# Side-chain changes in a minibinder against an AraC family regulator

The target was an AraC family transcriptional regulator from Limosilactobacillus.

Target sequence: MFMNKYINSKNVNAQSDFPYLVLDVINHHANPINPGFSVMHWHSDLQFIYVLKGTVQIKVLEKTKYLSAGDGAFINQNVVHQVIHQNNSHYRSFIFPSYFLEFYFGGPTQRLVEDLTLKSNLELIKFKSAGKWSTICKELNRLSLLFVNDRHQRLYPYEVLTTLVNIFLELQKRVSLPQQQQDSISKIRITAMLNYIQENYPQKITLAELAKSANISKAECNRCFHNILQTSPYKYLLEYRLSKGAELLKRTELPISVIANQVGFGQASQFGKYFKAKTNLTPFQFRKE

Starting binder sequence: MLTKEDKEDLKESAKDLKEAKSLEEVRAIFFMYFAQPGGSPEAQEAGLKIFEYYAKKFKERNK

Folding the sequences together gives this model.
Amino acid sequence: MFMNKYINSKNVNAQSDFPYLVLDVINHHANPINPGFSVMHWHSDLQFIYVLKGTVQIKVLEKTKYLSAGDGAFINQNVVHQVIHQNNSHYRSFIFPSYFLEFYFGGPTQRLVEDLTLKSNLELIKFKSAGKWSTICKELNRLSLLFVNDRHQRLYPYEVLTTLVNIFLELQKRVSLPQQQQDSISKIRITAMLNYIQENYPQKITLAELAKSANISKAECNRCFHNILQTSPYKYLLEYRLSKGAELLKRTELPISVIANQVGFGQASQFGKYFKAKTNLTPFQFRKE
Amino acid sequence: MLTKEDKEDLKESAKDLKEAKSLEEVRAIFFMYFAQPGGSPEAQEAGLKIFEYYAKKFKERNK
Repeated sequence: MFMNKYINSKNVNAQSDFPYLVLDVINHHANPINPGFSVMHWHSDLQFIYVLKGTVQIKVLEKTKYLSAGDGAFINQNVVHQVIHQNNSHYRSFIFPSYFLEFYFGGPTQRLVEDLTLKSNLELIKFKSAGKWSTICKELNRLSLLFVNDRHQRLYPYEVLTTLVNIFLELQKRVSLPQQQQDSISKIRITAMLNYIQENYPQKITLAELAKSANISKAECNRCFHNILQTSPYKYLLEYRLSKGAELLKRTELPISVIANQVGFGQASQFGKYFKAKTNLTPFQFRKE
Repeated sequence: MLTKEDKEDLKESAKDLKEAKSLEEVRAIFFMYFAQPGGSPEAQEAGLKIFEYYAKKFKERNK
């Protein structure tokens, strides 16, 4: 059902002075609440995962990896993924913007981060707790313990940042980065268009405007969405708006007509029609359920 | 009355609808061209007829 399928899951701490998010997920419940965490989604932030108990499954398009307690993973920015819990699982996600690792605009560390996160086709790495990844798994455990024991301490931001730098340094030492300039350009293009949708979805968006946001043609826009996201820009925008509408239906008492307008439908009747076609429930029924 | 932009949208949507591979895609194309804010009722009505034409083949196949 599309309601479990947020396409873009924003960092809830993005507006704070330290935009680092730890999702503490026990079975199916995330703390803090993060809409879309449990469905196929993406975000512009980098993500590490550490499994404390049980097993989880990470799905990236057609690829699937299973993680057990003590294992970790890296998910690159703008990668569509889903973390599927198994019964009696506990994991933490560590979500942060790439500039935490870039330090200086125009500097060599920015280039190193961009080579991995933008200019490569790297999507997902599983860190098995033994072998060459054991050092990274120990540092992920350290991040997990910092969150539990030290998140209110004055130096917590430095402890987090130094740990993330260590993890990323060890990651850089172990990953062979393919030089695929075409793939990197496609990631930059799709990222620009997804950001345009995120910033403008309450208003009309034409395919021409979307393509212009990435300095490409309408035909290339269609190709980027199909190649990278396995969907059309038409379907993506519609589903994005419906998921935002579903969030407002649950979190507010706003009239359905107000919600429809706020999420970019021209008429409340159209919102109701598309919402029912996708969920099999009217907006009113969905709100009550 | 239909504007020049409305007529262009109808033509562009028909091209996209011809290549659509599912009823879900047909619905999403209709939305992009005709169901966002600022659309005219005349364009939406005309677009709905085009949508119904292309949607029919998927309804018949999916039975």

All structures and binding effects here were computed rather than measured, and could be mistaken.

## Methionine in place of Val26

Val26, in the binder's second helix, had no lasting contact with the target. The predicted outcome for methionine, compared with the starting design, was a gain in binding, and this variant became the running best.

Met26 made no persistent contact either, although binder Met32 now reached target Leu207. Any benefit was probably indirect.

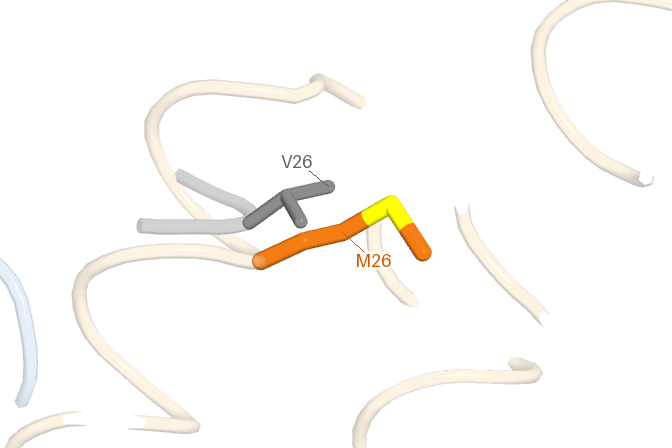
Methionine (orange) in place of Val26 (gray), with no target residue (blue in other close-ups) near enough to be drawn. In every panel, a dashed line is a polar contact in that particular model; the text goes by what most predictions agree on, which may be fewer bonds.

## Leucine in place of Phe31

Phe31, in the binder's second helix, rested against target Leu238, Arg241, Phe265 and Tyr274. Modelled against the target, the leucine variant showed a large loss in affinity and was dropped.

Leu31 touched only target Tyr234, and binder Arg27 lost its backbone hydrogen bond to target Tyr274. Leucine probably could not fill the aromatic ring's space.

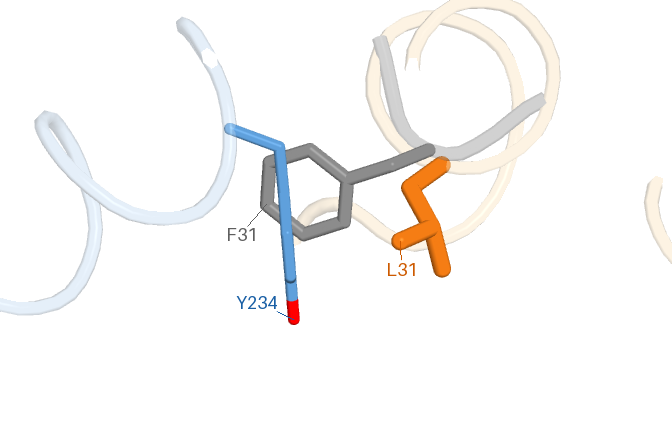
Leucine in place of Phe31 beside target Tyr234, with the old binder laid onto the new pose.

## Valine in place of Ala28

Ala28, in the binder's second helix, sat against target Tyr234 and Lys235. With valine there, binding was expected to decrease relative to the running best, so alanine stayed.

Val28 touched the same residues, but binder Glu24 no longer lay against target Lys235, nor binder Met32 against target Leu207. The branched side chain may have disturbed a close fit.

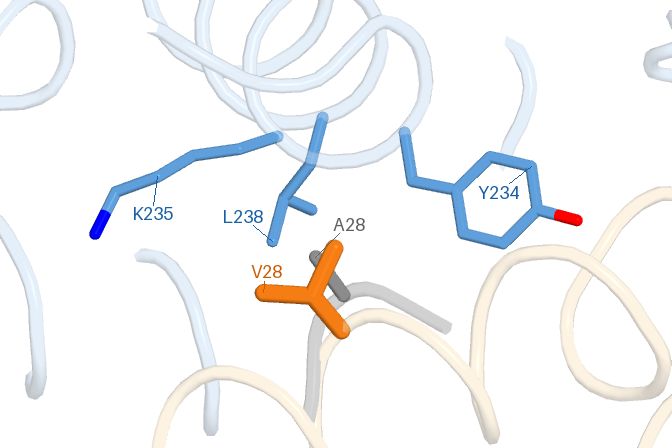
Valine in place of Ala28, with target Tyr234, Lys235 and Leu238.

## Arginine in place of Phe31

This change replaced the binder ring lying among target Leu238, Arg241, Phe265 and Tyr274. When arginine went in, predicted affinity fell sharply, and Phe31 was retained.

The variant could not be placed reliably on the target. A positive charge probably suited neither the hydrophobic neighbors nor Arg241.

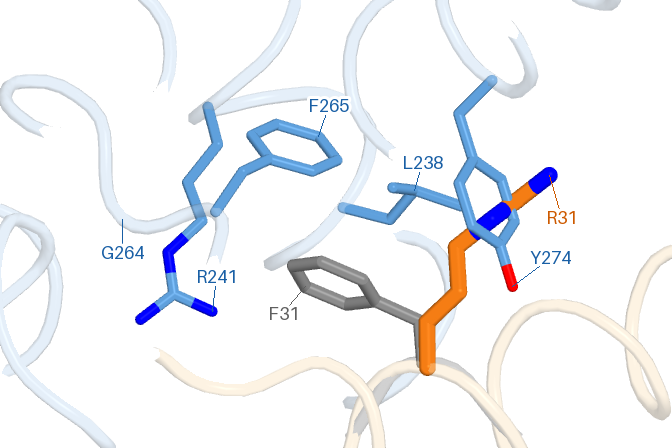
Arginine in place of Phe31, laid onto the earlier pose, with target Leu238, Arg241, Phe265 and Tyr274.

## Valine in place of Met32

Met32, in the binder's second helix, touched target Leu207 and Tyr234. The computed effect of valine was unfavorable for binding, and methionine stayed.

Val32 kept Tyr234 but lost Leu207, probably because it was too short. A new contact between binder Glu25 and target Ser232 apparently did not compensate.

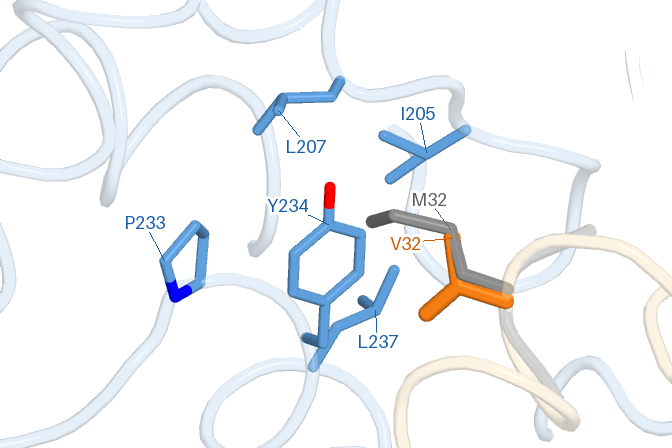
Valine in place of Met32, with target Leu207, Tyr234 and Leu237.

## Alanine in place of Glu25

Glu25, in the binder's second helix, only grazed target His226, Ser232, Tyr234 and Lys235. Against the running best, the predicted outcome for alanine was a large loss, and the change was discarded.

No dependable binding position emerged. Such light contacts did not explain the loss, though attraction to Lys235 may have mattered.

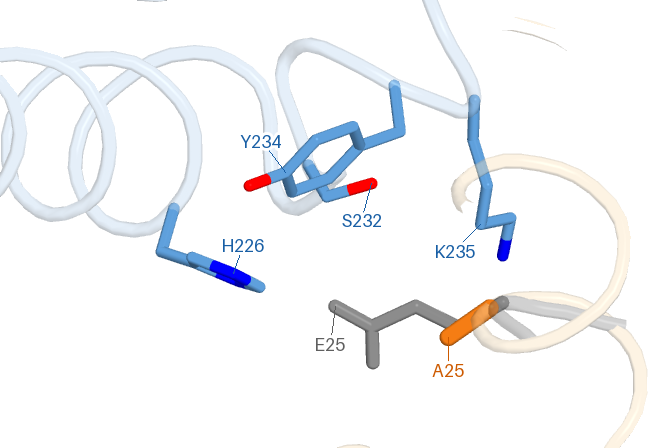
Alanine in place of Glu25, laid onto the earlier pose, with target His226, Ser232, Tyr234 and Lys235.

## Glutamine in place of Glu24

Glu24, in the binder's second helix, formed a salt bridge with target Lys235 while lying near the like charge of target Glu239. The glutamine variant showed a large loss in modelled affinity and was set aside.

Gln24 merely brushed Lys235, and a salt bridge from binder Asp9 to target Lys204 also disappeared. Pairing with Lys235 probably mattered more than any repulsion from Glu239.

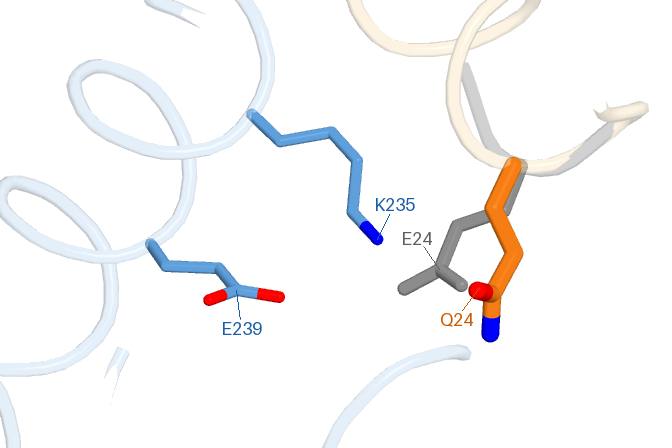
Glutamine in place of Glu24, with target Lys235 and Glu239.

## Glutamate in place of Gln36

Gln36, in a binder loop, lay against target Lys204 and Arg241 and hydrogen-bonded to Arg241 and the backbone of target Ile205. With glutamate there, binding was expected to drop far below the running best, so glutamine stayed.

The variant's placement was uncertain. Glutamate has nearly the same shape but lacks the amide's hydrogen-bond donor, which the Ile205 backbone may have required.

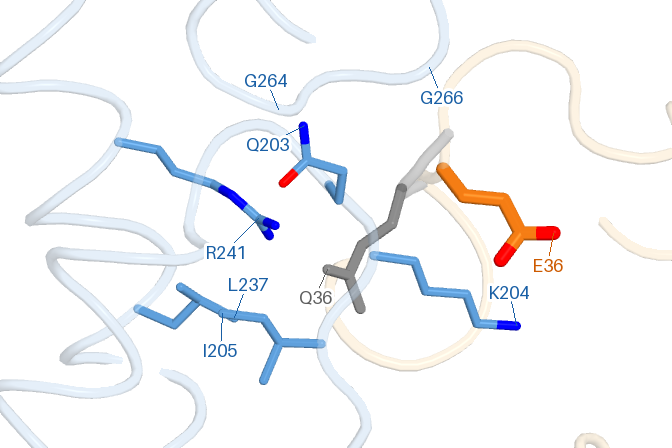
Glutamate in place of Gln36, laid onto the earlier pose, with target Lys204, Ile205 and Arg241.

## Lysine in place of Gln36

This change replaced the binder amide that linked target Ile205 and Arg241. When lysine went in, computed affinity fell steeply, and the variant was rejected.

No trustworthy arrangement of the complex was found. Lysine's charged tip cannot accept a hydrogen bond, and target Lys204 and Arg241 probably repelled it.

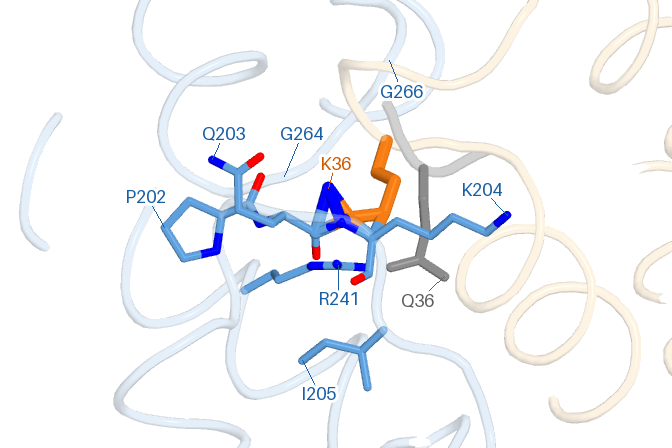
Lysine in place of Gln36, with target Lys204, Ile205 and Arg241.

## Glycine in place of Ala28

Glycine removed the binder methyl group that touched target Tyr234 and Lys235. The predicted effect was strongly unfavorable for binding, and Ala28 remained.

The variant had no well-defined position on the target. Glycine may have left a gap and made the helix less stable.

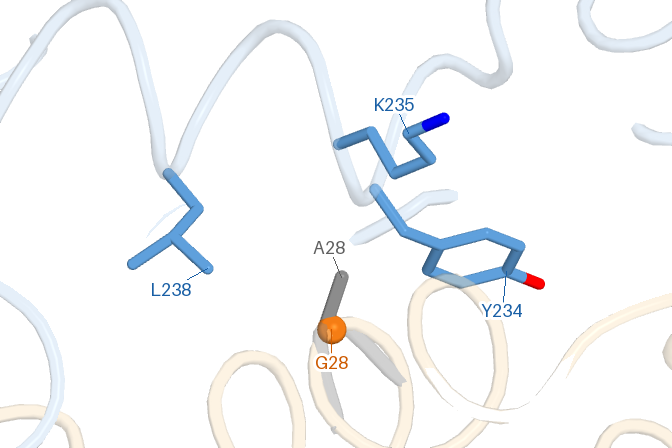
Glycine in place of Ala28, laid onto the earlier pose, with target Tyr234, Lys235 and Leu238.

## Aspartate in place of Gln36

Aspartate replaced the binder glutamine that contacted target Lys204, Ile205 and Arg241. Compared with the running best, the modelled outcome was a large loss in binding, so Gln36 was kept.

The binder sat differently, with Asp36 against target Ala208. Shorter and lacking a donor, aspartate probably could not reproduce glutamine's hydrogen bonds.

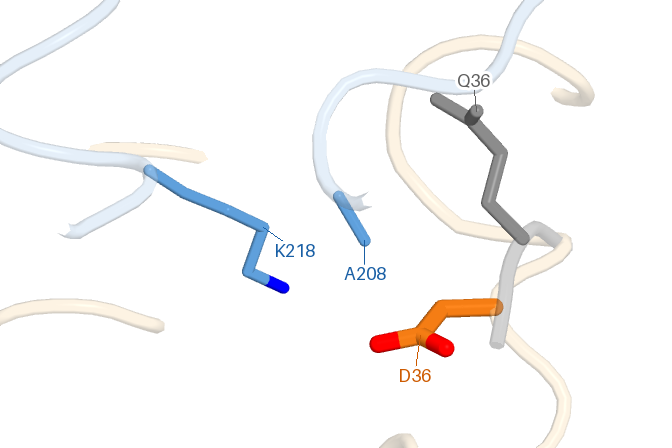
Aspartate in place of Gln36, with target Ala208 and Lys218 and the old binder laid onto the new pose.

## Tyrosine in place of Ala28

Tyrosine put an aromatic ring where binder Ala28 met target Tyr234 and Lys235. This variant showed a large loss in predicted affinity and was dropped.

It could not be positioned with any certainty. The helix probably lay too close to the target to admit a ring here.

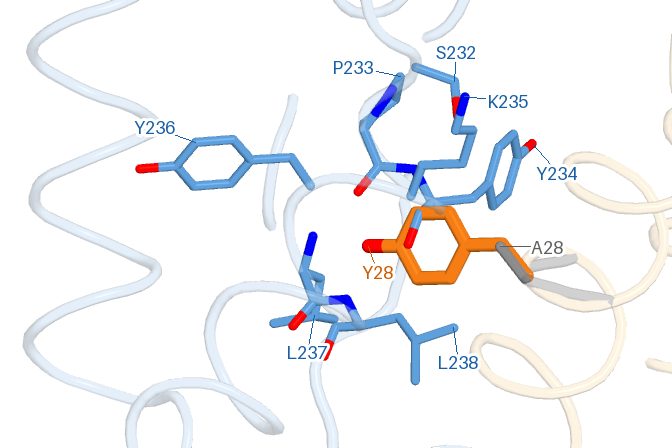
Tyrosine in place of Ala28, laid onto the earlier pose, with target Tyr234, Lys235 and Leu238.

## Phenylalanine in place of Met32

Binder Met32 lay against target Leu207 and Tyr234. With phenylalanine there, binding was expected to increase, and this variant, still carrying Met26, became the running best.

Phe32 kept both contacts and added target Thr206 and Leu237, while binder Glu25 gained a hydrogen bond to target Ser232. The ring probably filled this largely hydrophobic patch better than methionine or valine.

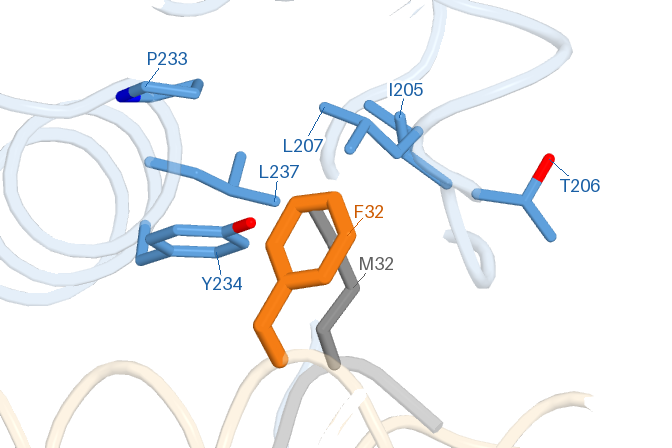
Phenylalanine in place of Met32, with target Thr206, Leu207, Tyr234 and Leu237.

## Leucine in place of Ala35

Ala35, ending the binder's second helix, touched target Gln270 and shared a backbone-to-backbone hydrogen bond with target Gly266. When leucine went in, predicted affinity rose, and the change joined the running best.

Leu35 preserved both interactions and also reached target Tyr274. The longer side chain probably buried more nonpolar surface.

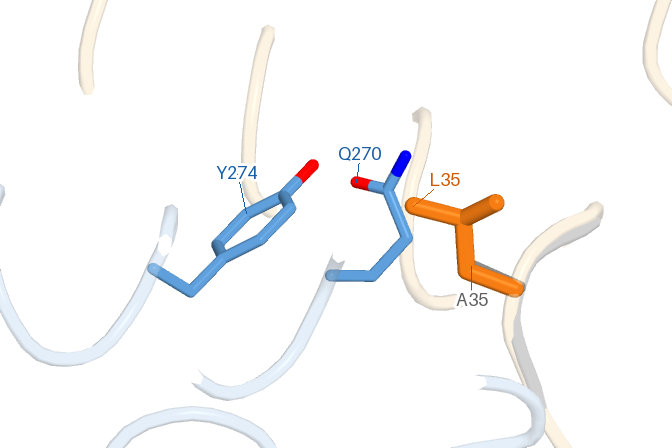
Leucine in place of Ala35, with target Gln270 and Tyr274.

## Threonine in place of Phe32

Binder Phe32 contacted target Thr206, Leu207, Tyr234 and Leu237. The computed effect of threonine was very unfavorable for binding, so phenylalanine stayed.

No reliable complex emerged. Like valine, threonine was probably too short, and its hydroxyl likely suited the nonpolar surroundings poorly.

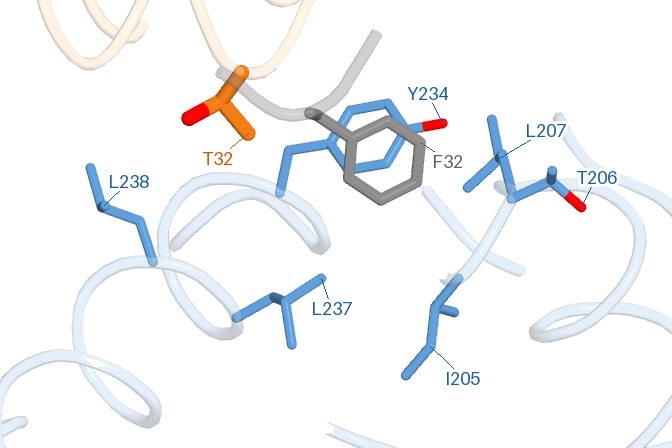
Threonine in place of Phe32, laid onto the earlier pose, with target Thr206, Leu207, Tyr234 and Leu237.

## Leucine in place of Ala28

Binder Ala28 still rested on target Tyr234 and Lys235. Against the running best, the predicted outcome for leucine was a large loss in binding, and alanine was retained.

Leu28 touched target Lys235 and Leu238 but lost Tyr234. Binder Glu24 no longer lay against Lys235, and binder Glu25 lost its hydrogen bond to target Ser232. The extra bulk probably displaced this stretch of helix.

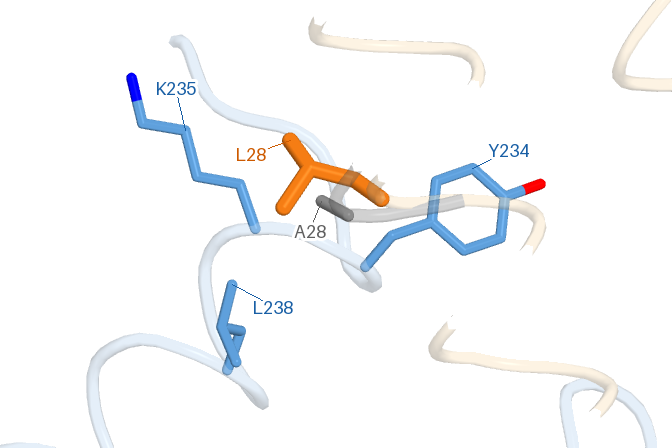
Leucine in place of Ala28, with target Tyr234, Lys235 and Leu238.

## The final design

The best design carried methionine in place of Val26, phenylalanine in place of Met32 and leucine in place of Ala35. It was predicted to bind far better than the starting design, with a confidently modelled interface.

Final binder sequence: MLTKEDKEDLKESAKDLKEAKSLEEMRAIFFFYFLQPGGSPEAQEAGLKIFEYYAKKFKERNK

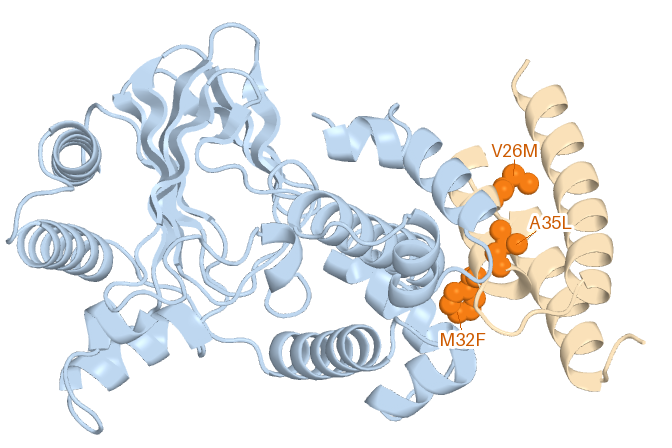
The final complex, with the target pale blue, the binder pale orange and the changed side chains Met26, Phe32 and Leu35 as orange spheres.

## What this target wanted from a binder

The predictions favored a second helix with two aromatic anchors: Phe31 against target Leu238, Arg241, Phe265 and Tyr274, and Phe32 against target Thr206, Leu207, Tyr234 and Leu237. They preferred leucine at binder position 35, reaching target Tyr274, and alanine at position 28, where there seemed to be room for just a methyl group. Methionine was favored at position 26 without lasting target contact.

Among polar residues, the predictions favored binder Gln36 for hydrogen bonds to target Ile205 and Arg241, Glu24 opposite target Lys235, and Glu25 beside target Ser232. In the first helix, binder Asp9, Glu12 and Asp16 paired with target Lys204, Lys218 and Tyr234 respectively, but were never varied.

The predictions argued against leucine or arginine at binder position 31, short branched residues at 32, anything larger or smaller than alanine at 28, a charge at 36, and removing the negative charge at 24 or 25.